Mutating a nanobody against a DUF6894 protein

The target is a DUF6894 domain-containing protein from Sphingomonadaceae: MPRYYFHVEDGQSYTDLQGTELDDLQAARRQAVRFAGSLLADQPEQFWGAGEWTMNVADEEGRTLFTLSFHASGPAEESKVGDTAHSR

The starting nanobody, numbered sequentially along its chain, is: QVQLVESGGGLVQAGGSLRLSCAASGSISIFIEMGWYRQAPGKQRELVAAIRLSGKINYADSVKGRFTLSRDNAKNTVYLQMNSLKPEDTAVYYCNVDTPGEYWGQGTQVTVSS

Predicted structure:
Amino acid sequence: MPRYYFHVEDGQSYTDLQGTELDDLQAARRQAVRFAGSLLADQPEQFWGAGEWTMNVADEEGRTLFTLSFHASGPAEESKVGDTAHSR
Amino acid sequence: QVQLVESGGGLVQAGGSLRLSCAASGSISIFIEMGWYRQAPGKQRELVAAIRLSGKINYADSVKGRFTLSRDNAKNTVYLQMNSLKPEDTAVYYCNVDTPGEYWGQGTQVTVSS
Repeated sequence: MPRYYFHVEDGQSYTDLQGTELDDLQAARRQAVRFAGSLLADQPEQFWGAGEWTMNVADEEGRTLFTLSFHASGPAEESKVGDTAHSR
Repeated sequence: QVQLVESGGGLVQAGGSLRLSCAASGSISIFIEMGWYRQAPGKQRELVAAIRLSGKINYADSVKGRFTLSRDNAKNTVYLQMNSLKPEDTAVYYCNVDTPGEYWGQGTQVTVSS
């Protein structure tokens, strides 16, 4: 079975030295989503501290197969529209 | 490949104590959960205690106040301190680590006699 490596960046680097044997790339994609969701849910404040969360999934040769990213953006470009209006 | 080795099981009288250890053969720097499950004959495997990467620990209601889960500083070993043991605690206890892969130990027998 192919071996996949799940590396995480959340303000700290977590390098997966062990890897996981999974049936195929589709299995690796499902596990990546499950793992990402679980880590984000466990420490939601960690996400806001770093501002970006990524998981890089690689093969045995270290080649990136795909990357998951979790990113927040705000409405900063629209902040001025209502700031001067008087609310009564 | 990560292998998990449980130890510390055995026969003990009701009211006694045991300490289970689970040592991982490889480095586990990131994980969803690590902990212990148990299975009595003819029953389904059930959670006993698990710790998440955040440090949050969940205990089964039946063991709260009696069992304590801990990790050592190296983070490759988890312990289950079992106090005030009851015959109902008799089971095979399995170590479990949930990562991108899921790993189980072979199990260690705990038998509590009246």

Every structure here is a computed model, and every binding outcome is a prediction drawn from those models.

What does S29L do in the nanobody's CDR1 loop? S29 only grazes the target's Y14 and T15. Predicted affinity rises, and this design becomes the baseline. L29 rests against Y14, and binder L53 gains a backbone hydrogen bond to target D42. Leucine probably offers the aromatic ring more nonpolar surface than serine does.

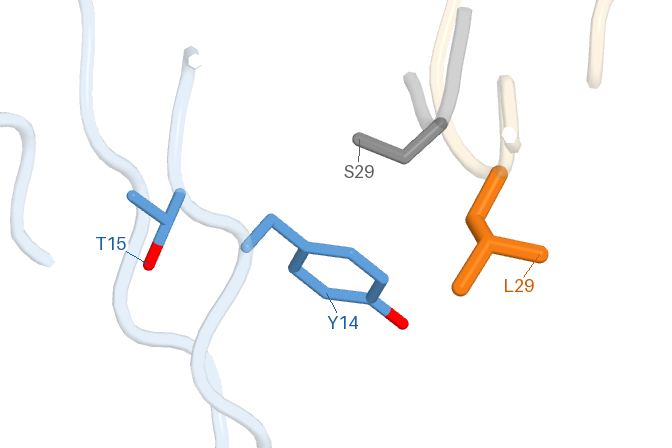
S29L beside target Y14 and T15, with the old side chain in gray, the new one in orange and target residues in blue. These views use one predicted model apiece and draw its polar contacts as dashes; the discussion ignores those that don't recur across predictions.

How does S54I fare in CDR2? S54 lies against target D42, to which it hydrogen-bonds in the starting model. The design ranks far lower and is dropped. It has no reliable placement on the target, perhaps because a bulky, nonpolar isoleucine is a poor neighbor for a carboxylate.

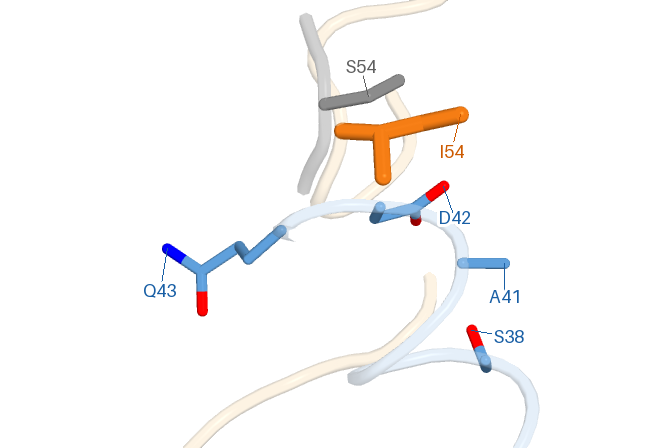
S54I overlaid on the baseline pose, near target S38, D42 and Q43.

What about D98Y in CDR3? D98 forms a salt bridge with the target's R34. Predicted affinity falls steeply, so aspartate stays. The model cannot settle on a complex, and the likely cause is that tyrosine has no negative charge to pair with the arginine.

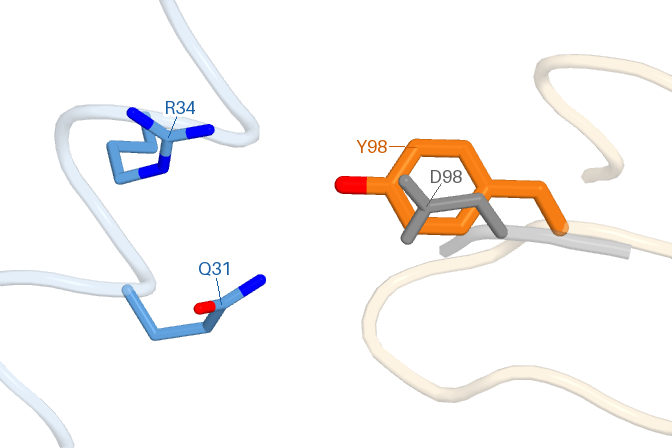
D98Y with target Q31 and R34.

What happens with I30T and S54G together? I30 in CDR1 sits in a hydrophobic patch formed by target V8, Y14, F35 and L39, while S54 contacts D42. The pair is predicted to be severely damaging and is discarded. No dependable pose emerges. Threonine brings a hydroxyl to a greasy surface and glycine removes a side chain, so either could be responsible.

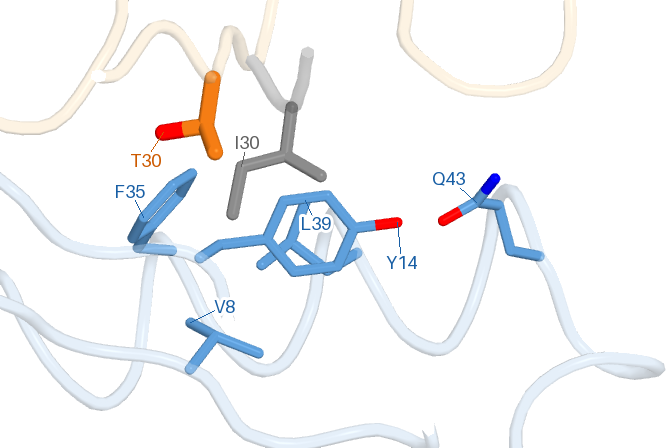
I30T overlaid on the baseline pose, among target V8, Y14, F35 and L39.

How do F31L and D98A compare with the baseline? F31 in CDR1 brushes target F35 and L39, and D98 pairs with R34. This design ranks far lower and is set aside, with its docking uncertain. Losing the salt bridge would fit the D98Y result, though F31L may contribute.

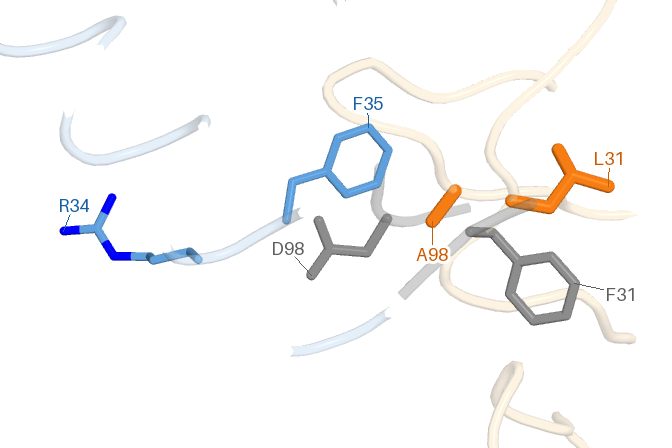
F31L and D98A with target R34 and F35.

What comes of S27D with P100A? S27 in CDR1 has no steady target contact. P100 in CDR3 lies against target F6 and F35, and its backbone hydrogen-bonds to Q31. The combination is predicted to be advantageous and becomes the baseline. A100 keeps proline's contacts, D27 still has no steady partner, and binder T99 gains contact with F35 and a backbone hydrogen bond to R34. Removing the rigid proline may let the loop settle closer, but the two mutations cannot be separated here.

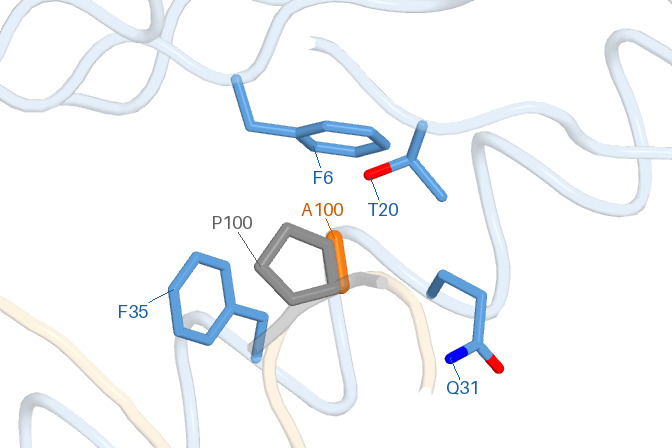
P100A with target F6, T20, Q31 and F35.

What is the effect of R52M plus D98E? R52 in CDR2 hydrogen-bonds to target S38 and forms a salt bridge with D42, while D98 pairs with R34. Predicted affinity drops sharply, and neither mutation is kept. The nanobody shifts, leaving M52 scarcely in reach of D42 and E98 scarcely in reach of R34. Binder D27 picks up target L17, but T99 loses R34 and F35. Both salt bridges are gone even though glutamate keeps its charge, which suggests that length matters at position 98.

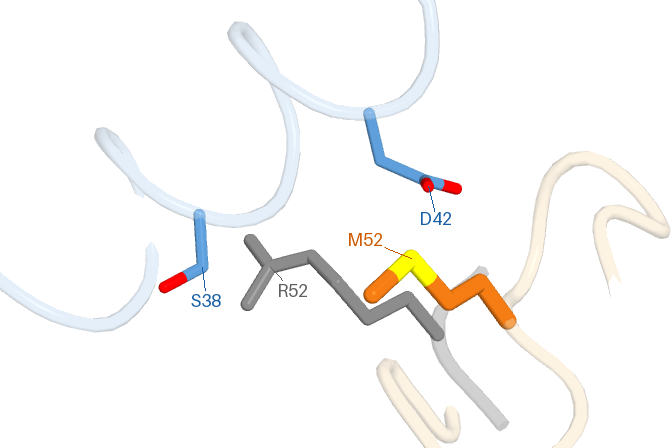
R52M with target S38 and D42.

Where do I30W and F31E leave the design? I30 occupies the target's hydrophobic patch, and F31 skims F35 and L39 at its edge. It ranks far below the baseline and is dropped. No trustworthy complex forms in the model. Tryptophan may be too large for the patch, or glutamate too polar beside it.

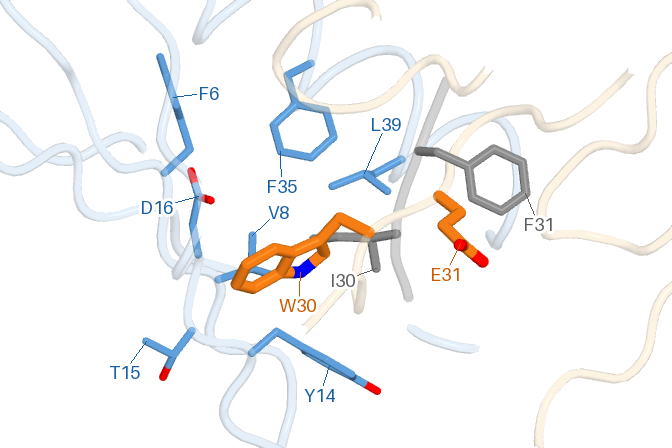
I30W and F31E with target residues including V8, Y14, F35 and L39.

What follows from I32Q and A100M? I32 in CDR1 leans on target R34, F35 and S38, while A100 meets F6, F35 and Q31. The predicted damage is large, so the baseline stands. With the pose unresolved, one can only suppose that glutamine weakens the nonpolar contact with F35, or that methionine crowds a space suited to alanine and proline.

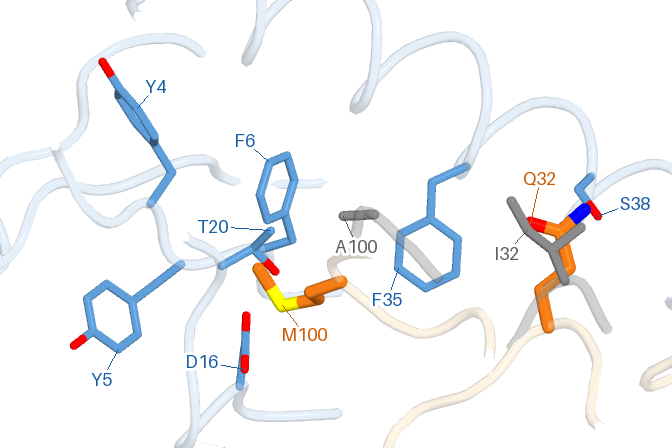
I32Q and A100M overlaid on the baseline pose, near target F6, F35 and S38.

How does the CDR3 pair D98M and G101S do? D98 holds the salt bridge to target R34, and G101 lightly touches T20. Predicted affinity falls a long way, and both are rejected. The nanobody has no convincing placement. The missing charge is again a suspect, although replacing glycine could also strain the loop.

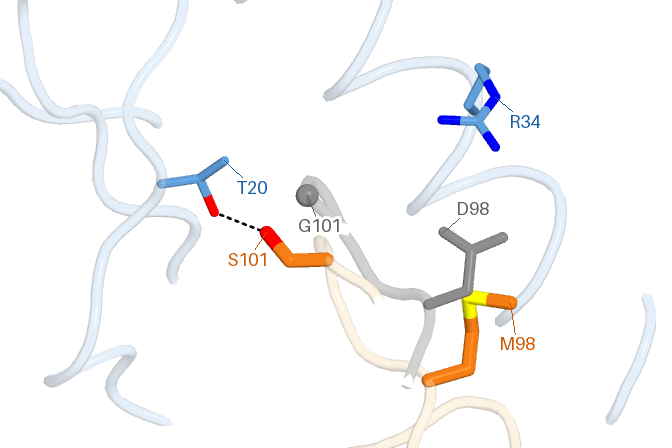
D98M and G101S with target T20 and R34.

What do I30L and R52K bring? I30 contacts target V8, Y14, F35 and L39, and R52 engages S38 and D42. The design ranks higher and takes over as the baseline. L30 meets the same patch, while K52 lies against D42 without arginine's salt bridge or its hydrogen bond to S38. Binder S54 now hydrogen-bonds to D42 through backbone and side chain, and framework residue Q1 reaches target E21. Meanwhile, binder V2, L29 and I32 loosen their contacts with Q18, Y14 and R34, respectively. These conservative swaps may seat the loops better, but neither can be credited alone.

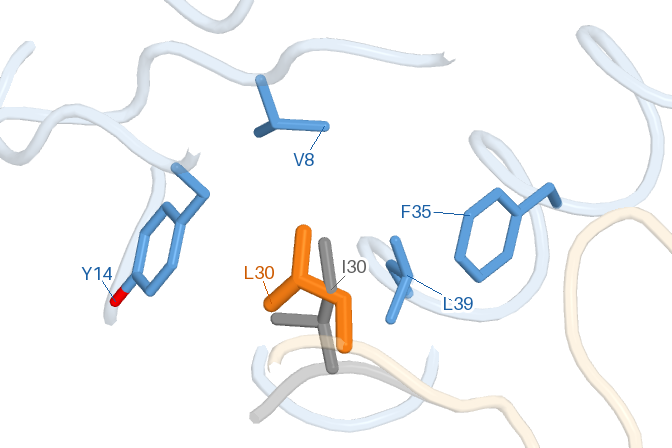
I30L with target V8, Y14, F35 and L39.

What happens under I32W and T99E? I32 rests on target F35 and S38, while T99 touches F35 and hydrogen-bonds to R34 through its backbone. The pair is predicted to be highly damaging and is not kept. The binding mode is left uncertain. Both residues border F35, where extra bulk or a charge may be hard to accommodate.

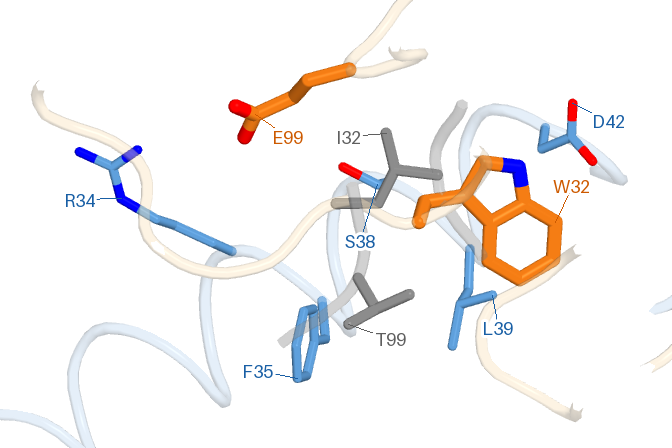
I32W and T99E with target R34, F35, S38, L39 and D42.

How about L29T with Y103S? L29 now only brushes target Y14 and T15, and Y103 in CDR3 makes slight contact with G19 and T20. The design ranks far lower, so both original residues stay. The model finds no secure pose, which the loss of such faint contacts does not explain.

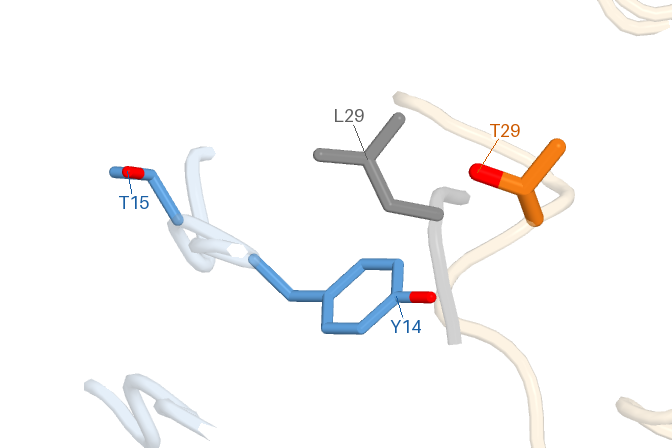
L29T with target Y14 and T15.

Which way do L29Y and K52N move the prediction? L29 grazes target Y14 and T15, and K52 lies against D42. Predicted affinity falls, and the baseline is retained. Y29 actually gains contacts, lying along Y14, T15 and D16 and hydrogen-bonding to D16 and the backbone of F6. N52 still touches D42 and binder L53 meets Q43, but L53 and S54 lose their backbone hydrogen bonds to D42, and Q1 loses E21. The weaker hold on D42 may outweigh the gains, though either mutation could cause it.

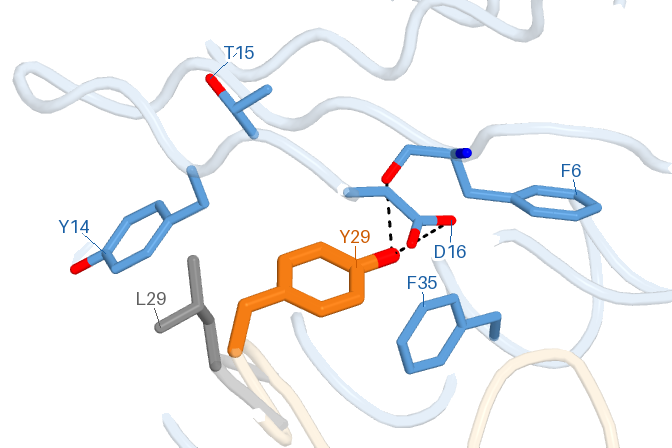
L29Y with target F6, Y14, T15 and D16.

What does D27S, a return to the starting residue, do? D27 has only a glancing contact with target Q18. The design ranks far lower, and aspartate is kept. No stable placement is found. Aspartate evidently matters to the prediction in this background, but its contacts do not show why.

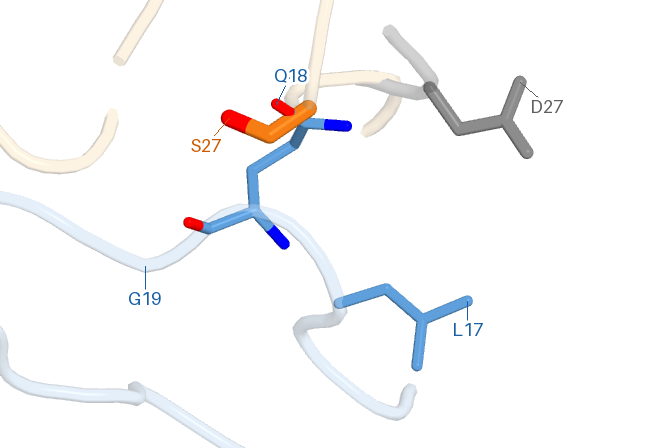
D27S overlaid on the baseline pose, near target L17, Q18 and G19.

What results from S54E and Y103F? S54 hydrogen-bonds to target D42 and touches Q43, while Y103 skirts G19 and T20. The pair is predicted to be very damaging and is discarded. Its pose is unreliable. Glutamate could repel D42, and isoleucine and glycine also appear in much weaker predictions, consistent with a preference for a small hydroxyl here. The share due to Y103F is unknown.

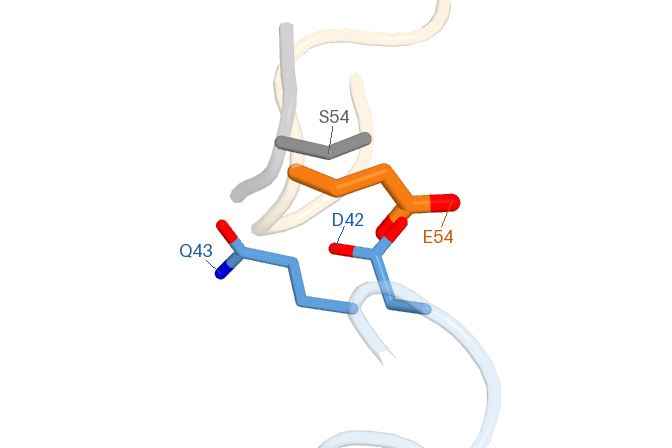
S54E overlaid on the baseline pose, near target D42 and Q43.

The best design overall carries S27D, S29L, I30L, R52K and P100A. It ranks far higher than the start, and its interface is modeled with confidence.

Its sequence is: QVQLVESGGGLVQAGGSLRLSCAASGDILLFIEMGWYRQAPGKQRELVAAIKLSGKINYADSVKGRFTLSRDNAKNTVYLQMNSLKPEDTAVYYCNVDTAGEYWGQGTQVTVSS

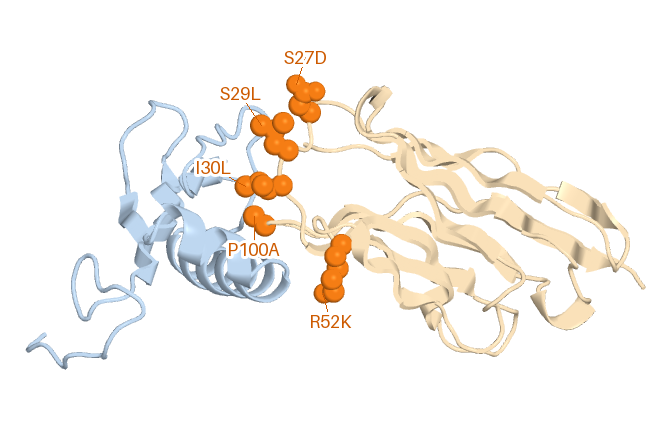
The final complex, with the target in pale blue, the nanobody in pale orange and side chains that differ from the start as orange spheres.

For this target, the predictions favor modestly sized side chains around F35: leucine at binder position 30 against V8, Y14, F35 and L39, isoleucine at 32, threonine at 99, and alanine at 100 against F6 and F35. They favor aspartate at 98 to pair with target R34. Around target D42, they favor lysine at 52 and serine at 54, with backbone hydrogen bonds from 53 and 54. Leucine at 29 and aspartate at 27 are also preferred despite little direct contact.

The predictions argue most clearly against tyrosine at 98, isoleucine at 54 and reverting 27 to serine. Evidence from paired mutations is less certain, but it also discourages other replacements at 98, large or more polar residues around the hydrophobic patch, an acid facing D42, and adding contacts at the rim at the cost of the hydrogen bonds to D42.